The target is a bacterial transcriptional regulator of the PadR family.

Target sequence: MPPKRDRLHGTLDALILKTLTWGPRHGYAISRWLRETSGDAIVVEEGSLYPALYRLEREGWIAAEWGITELERRARFYVLTPAGRRQLADEVEGFQRFVAAVSPILLAN

Starting antibody Fv, numbered sequentially along each chain: VH: QVQLVQSGAEVKKPGASVKVSCKAFGYTFTKYLTHWVRQAPGQGLEWVGWILPKKGYTNYAQKFQGRVTMTRDTSISTAYMELSRLRSDDTAVYYCARSILFSGKFNIWGQGTMVTVSS VL: DIQMTQSPSSVSASVGDRVTIACRASESFGNRLNWYQQRPGKAPQLLIYATSKLHSGVPSRFSGSGSGTDFTLTINSLQPEDFATYYCQQGWHYPYTFGGGTKLEIK

All structures and binding outcomes here are computed predictions, not laboratory measurements.

The first variant carries heavy p.Leu101Tyr, and the call is improved predicted binding relative to the starting design. In CDR-H3, the leucine only grazes target Trp66, Gly67 and Ile68, whereas the tyrosine rests against Trp66, Gly67 and Phe77. A broad ring probably covers these strands better, since glycine leaves room to approach the backbone. This variant becomes the incumbent, the design on which further substitutions are made.

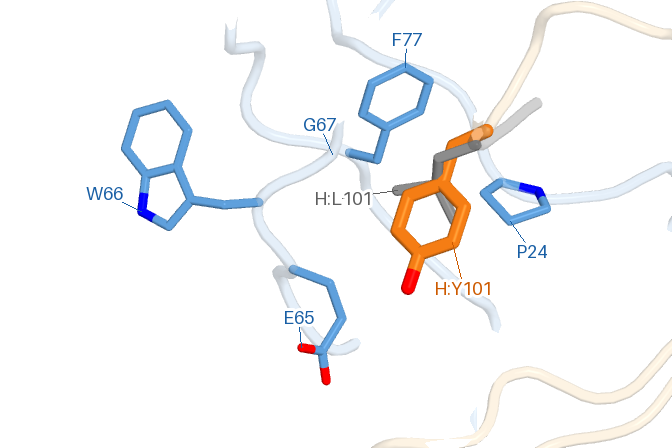
Heavy p.Leu101Tyr near target Trp66, Gly67 and Phe77, with the old binder laid onto the new pose: old side chain gray, new one orange, target residues blue. These views use one predicted model apiece and draw its polar contacts as dashes; the discussion ignores those that don't recur across predictions.

For heavy p.Tyr101Val, the computed verdict is strongly destabilizing for binding. The ring that lay against target Trp66, Gly67 and Phe77 is gone, and the variant cannot be placed reliably. Valine may be too short to span this patch. Tyrosine stays.

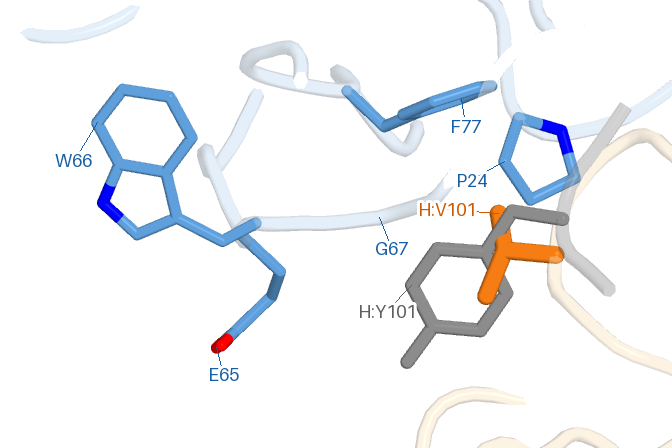
Heavy p.Tyr101Val beside target Trp66, Gly67 and Phe77.

My guess, going by the prediction, is that heavy p.Thr58Gly with light p.Trp92Asp weakens binding. In the incumbent, heavy Thr58 in CDR-H2 makes a backbone hydrogen bond to target Arg85, while light Trp92 in CDR-L3 makes one to target Arg25 and leans on Trp33. A looser loop or lost aromatic packing could be responsible, but there is no dependable pose to inspect. Neither substitution is kept.

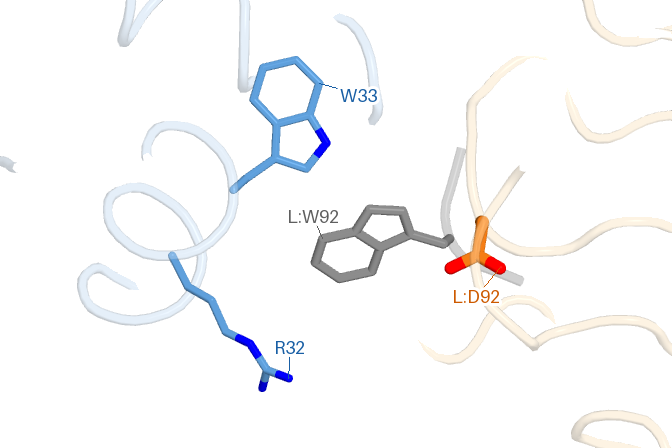
Light p.Trp92Asp near target Arg32 and Trp33.

Now, when it comes to heavy p.Asn59Gln, predicted binding gets worse. This CDR-H2 asparagine only brushes target Thr21, and the glutamine variant's placement is uncertain, so the contacts do not explain the loss. The incumbent stands.

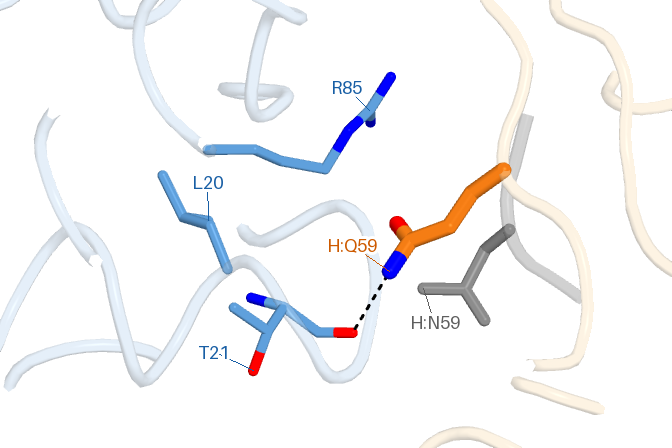
Heavy p.Asn59Gln near target Leu20, Thr21 and Arg85.

Combining heavy p.Lys55Ser, p.Ile100Pro and p.Tyr101Leu with light p.His93Tyr appears to have little effect on modelled binding. Heavy Ser55 hydrogen-bonds to target Glu65, which the lysine scarcely touched, and heavy position 100 shifts from target Ile68 and Thr69 to Thr69 and Glu70. Heavy Leu101 loses target Trp66 but pairs backbones with Ile68, as does heavy Lys31. Light Tyr93 adds target Trp22, while light Trp92 loses its bond to target Arg25. Gains may offset losses, and the set is not retained.

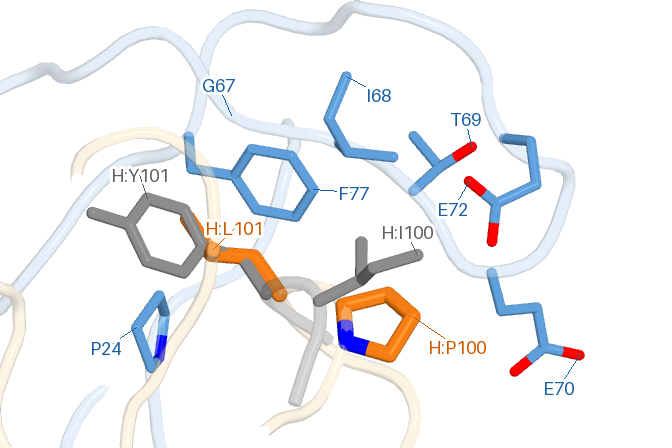
Heavy p.Tyr101Leu and p.Ile100Pro alongside target Gly67 to Glu70 and Phe77.

If heavy p.Phe102Asp is engineered into the incumbent, the target is expected to find it an essentially unchanged partner. The CDR-H3 phenylalanine contacts target Arg25 and Phe77, and aspartate keeps only Phe77, with small gains and losses elsewhere. The ring seems dispensable, but the incumbent is unchanged.

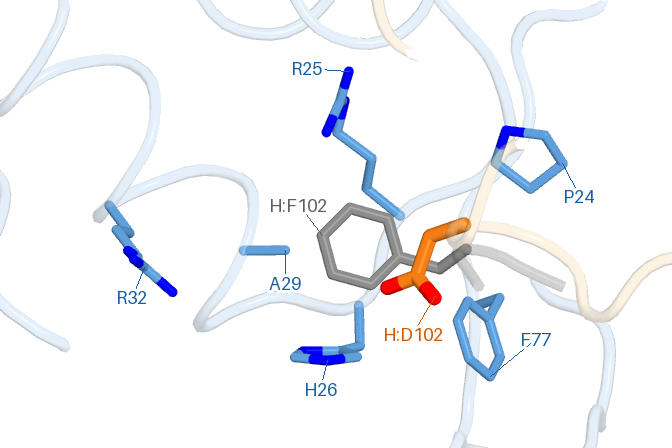
Heavy p.Phe102Asp near target Arg25, His26 and Phe77.

For light p.Tyr94Met, the call is roughly unchanged predicted binding. Both residues sit against target Trp22 and Gly23, suggesting that this CDR-L3 contact needs nonpolar surface more than a ring. The substitution is set aside.

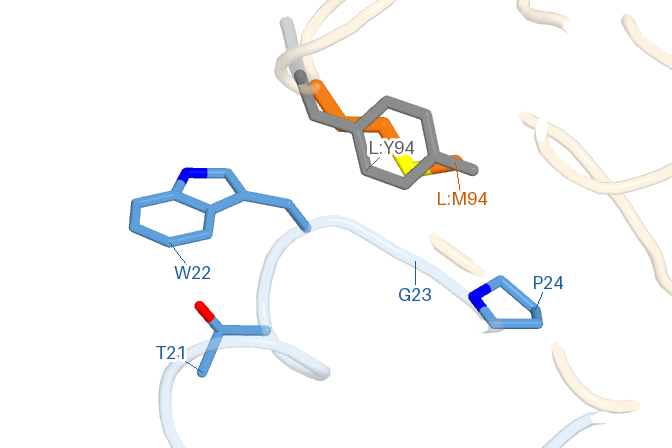
Light p.Tyr94Met beside target Thr21 to Pro24.

For heavy p.Trp50Phe with heavy p.Phe102Ile, the predicted verdict is severely destabilizing for binding. In the incumbent, heavy Trp50 in CDR-H2 covers target Pro24, and heavy Phe102 meets target Arg25 and Phe77. No trustworthy pose emerges for the variant. Because position 102 tolerates aspartate, suspicion falls on the smaller ring at 50, though a branched isoleucine could also fit poorly. Both are dropped.

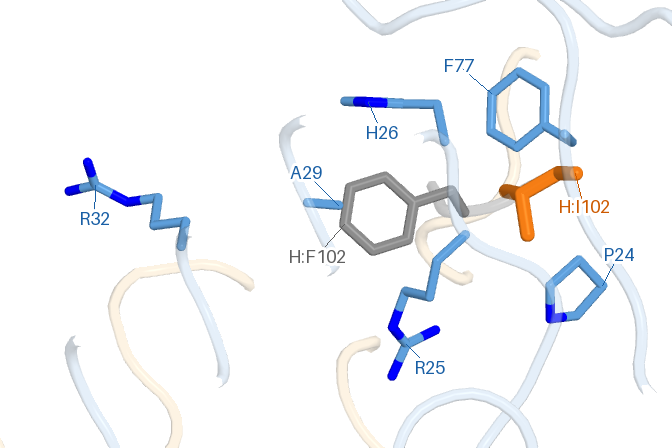
Heavy p.Phe102Ile near target Pro24, Arg25 and Phe77.

My reading of the prediction is that heavy p.Lys31Leu and p.Phe102Asp, together with light p.His93Met and p.Tyr94Leu, strengthen binding. In CDR-H1, heavy Lys31 had no steady partner, but leucine nestles against target Trp66 and Ile68 and makes a backbone-to-backbone hydrogen bond with Ile68. Light position 93 moves from target Trp33 to Trp22. Light Leu94 keeps target Trp22 and Gly23, and heavy Asp102 keeps target Phe77. The new hold on the strand is a plausible cause, although no variant isolates it. All four enter the incumbent.

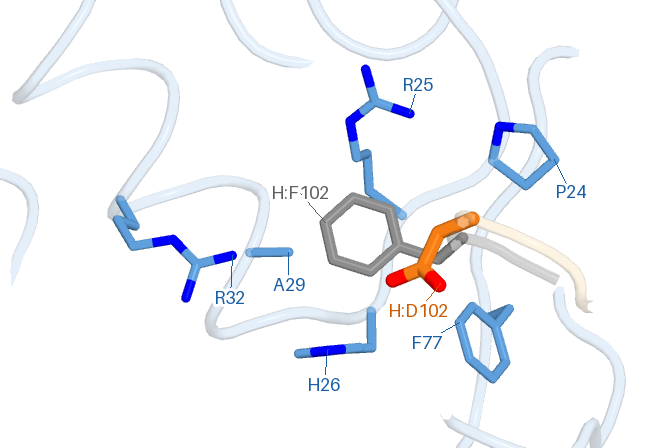
Heavy p.Phe102Asp with target Pro24, Arg25, His26 and Phe77.

When it comes to heavy p.Pro53Gly and p.Asn59Leu with light p.Trp92Phe and p.Leu94Ile, computed binding stays about where it was. Heavy Gly53 loses a faint touch on target Glu65, while heavy Leu59 settles against target Arg85. Light Phe92 keeps target Trp33 and adds Trp22 but lacks the Arg25 bond, and light Ile94 slips off target Trp22 and Gly23. Packing seems merely redistributed, and none is adopted.

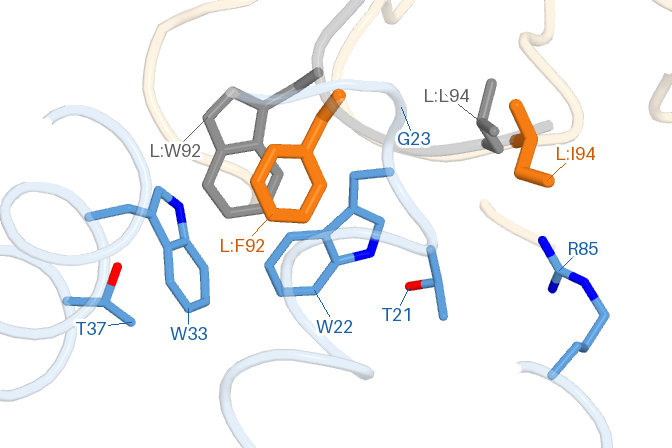
Light p.Trp92Phe and p.Leu94Ile around target Trp22, Gly23 and Trp33.

Heavy p.Pro53Tyr appears to have no real effect on predicted binding. Either CDR-H2 residue only skims target Glu65, so the larger ring apparently finds little to cover. Proline remains.

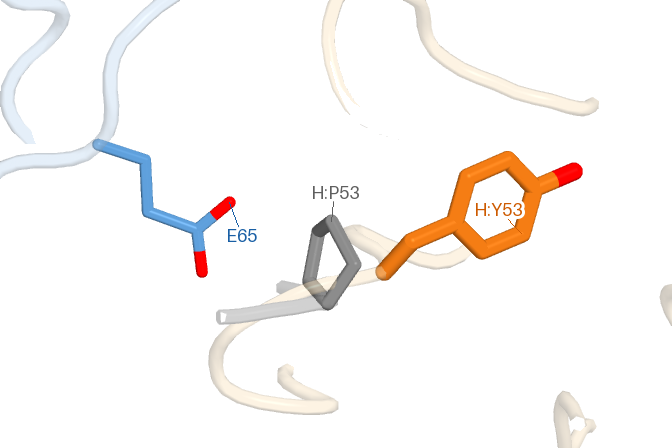
Heavy p.Pro53Tyr next to target Glu65.

If heavy p.Tyr32Trp is built in, the target is predicted to find it much the same partner. Both CDR-H1 rings lie against target Ile68. Nearby, heavy Lys55 loses its hydrogen bonds, and heavy Tyr101 trades its bond to target Glu65 for one to the Trp66 backbone. Extra ring size seems to buy nothing, and tyrosine stays.

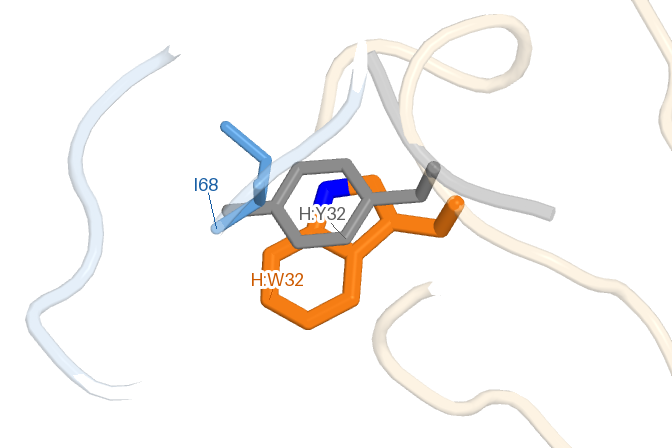
Heavy p.Tyr32Trp next to target Ile68.

For heavy p.Lys55Asn with heavy p.Lys105Trp, the call is improved predicted binding relative to the incumbent. Heavy Lys55 hydrogen-bonded to target Ala64 and Glu65, whereas asparagine only grazes Glu65 and Val79. In CDR-H3, heavy Trp105 replaces a salt bridge to target Glu70 with a faint touch. These local contacts do not explain the gain. Shifts elsewhere may help: heavy Asn59 bonds to the target Thr21 backbone, heavy Trp50 reaches target Gly23, and heavy Asp102 meets target Arg25. Both substitutions carry forward.

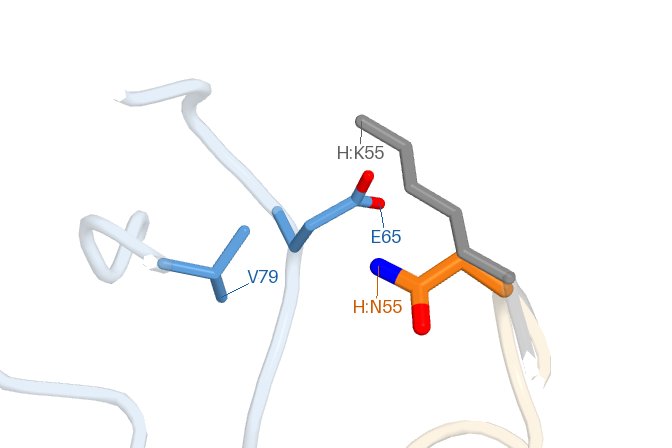
Heavy p.Lys55Asn near target Glu65 and Val79, with the old binder laid onto the new pose.

For heavy p.Asn55Ser and p.Ile100Thr with light p.Phe29Ile and p.Gly30Phe, the modelled verdict is stabilizing for binding. Heavy Ser55 turns a glancing contact with target Glu65 into a hydrogen bond. Where heavy Ile100 met only target Glu70, threonine spans Ile68 to Glu70 and bonds to the Glu70 backbone. In CDR-L1, previously untouching positions 29 and 30 part ways: light Phe30 reaches target Glu36, while light Ile29 stays clear. Small hydroxyl side chains plausibly suit this acidic stretch, but the credit belongs to the set, which becomes the incumbent.

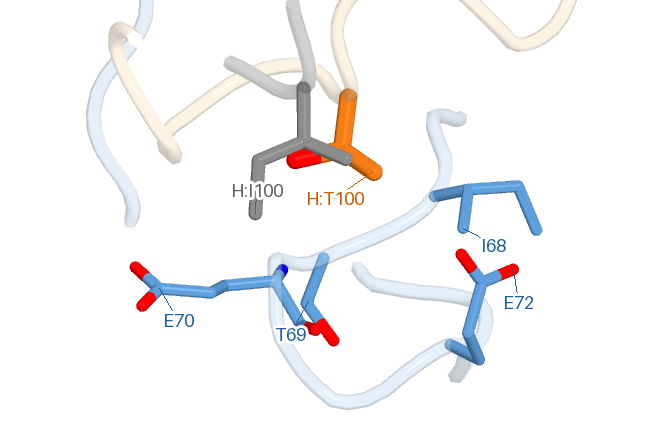
Heavy p.Ile100Thr alongside target Ile68, Thr69, Glu70 and Glu72.

My guess from the modelling is that heavy p.Tyr101Arg greatly weakens binding. The tyrosine contacts target Pro24, Glu65, Gly67 and Phe77, with hydrogen bonds to Glu65 and the Ile68 backbone. Arginine keeps much of this and forms a salt bridge with Glu65, but loses Pro24. That bridge may not repay the cost of burying a charge and removing the ring. The incumbent holds.

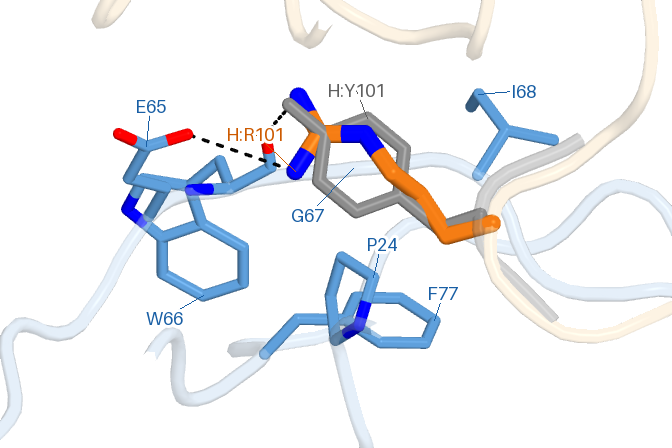
Heavy p.Tyr101Arg among target Pro24, Glu65, Gly67, Ile68 and Phe77.

Now, with heavy p.Leu52Trp and p.Ser55His, predicted binding gets much worse. In CDR-H2, heavy Trp52 keeps target Pro24 and Val79 and adds Glu65, while heavy His55 keeps the Glu65 hydrogen bond and also presses against it. However, heavy Tyr101 loses its bond to that glutamate, and heavy Leu31 loses target Trp66 and its Ile68 backbone bond. The added bulk may displace more useful contacts. Neither is kept.

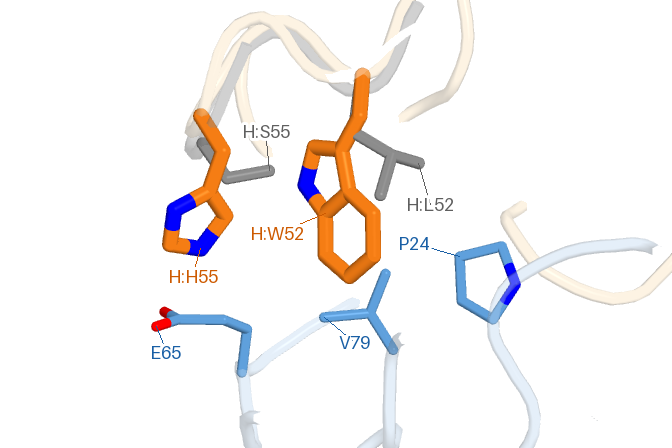
Heavy p.Leu52Trp and p.Ser55His around target Pro24, Glu65 and Val79.

Combining heavy p.Tyr32Phe, p.Tyr101Ala and p.Ser103Asp with light p.Leu94Phe appears to impair computed binding sharply. Heavy Phe32 lacks the tyrosine's hydrogen bond to target Glu72, and heavy Ala101 retains only target Phe77. Heavy Asp103 puts a negative charge beside target Glu70, where serine had rested. Light Phe94 keeps target Trp22 and adds Gly23. Lost packing, lost hydrogen bonds and repulsion could all contribute, and the variant is discarded.

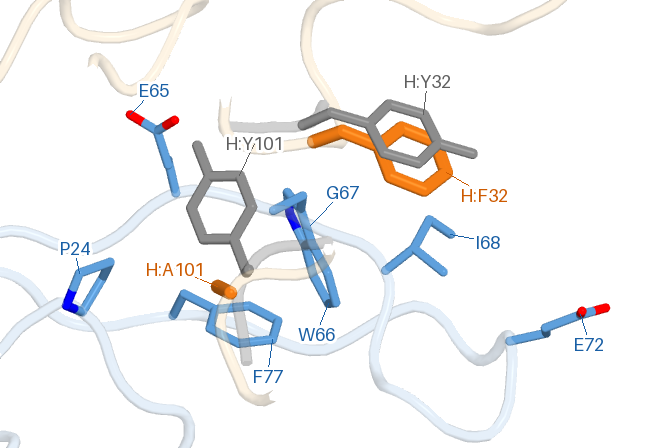
Heavy p.Tyr101Ala and p.Tyr32Phe near target Glu65, Ile68, Glu72 and Phe77.

The best design overall is the remaining incumbent, predicted to bind far better than the start. It carries heavy p.Lys31Leu, p.Lys55Ser, p.Ile100Thr, p.Leu101Tyr, p.Phe102Asp and p.Lys105Trp, plus light p.Phe29Ile, p.Gly30Phe, p.His93Met and p.Tyr94Leu.

Final sequence: VH: QVQLVQSGAEVKKPGASVKVSCKAFGYTFTLYLTHWVRQAPGQGLEWVGWILPKSGYTNYAQKFQGRVTMTRDTSISTAYMELSRLRSDDTAVYYCARSTYDSGWFNIWGQGTMVTVSS VL: DIQMTQSPSSVSASVGDRVTIACRASESIFNRLNWYQQRPGKAPQLLIYATSKLHSGVPSRFSGSGSGTDFTLTINSLQPEDFATYYCQQGWMLPYTFGGGTKLEIK

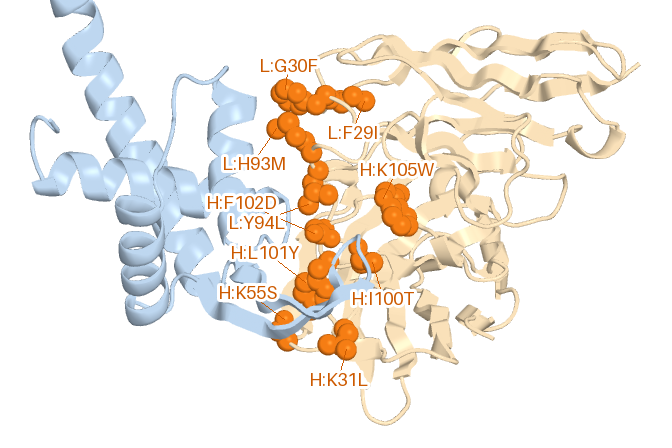
The whole final complex, target pale blue and binder pale orange, with side chains that differ from the start as orange spheres.

The predictions favor a binder that grips the target strand from Glu65 to Thr69, along with nearby Pro24 and Phe77. The clearest preference is for tyrosine at heavy 101, a broad, uncharged ring that can also hydrogen-bond. With support only from combined substitutions, they also favor leucine at heavy 31 against target Trp66 and Ile68, and small hydroxyl residues at heavy 55 and 100 facing target Glu65 and Glu70.

Around that core, the favored design keeps an aromatic at heavy 32 on target Ile68, heavy Trp50 and Leu52 over target Pro24, heavy Tyr57 on target Val79 and Pro82, and heavy Asn59 by target Thr21. Light 92 to 94 supply nonpolar surface for target Trp33 and Trp22, with some freedom at light 94.

The predictions disfavor small or positively charged residues at heavy 101 and glutamine at heavy 59. Less certainly, because these changes come in groups, they argue against extra bulk at heavy 52 and 55, a smaller ring at heavy 50, and acidic residues at light 92 or heavy 103.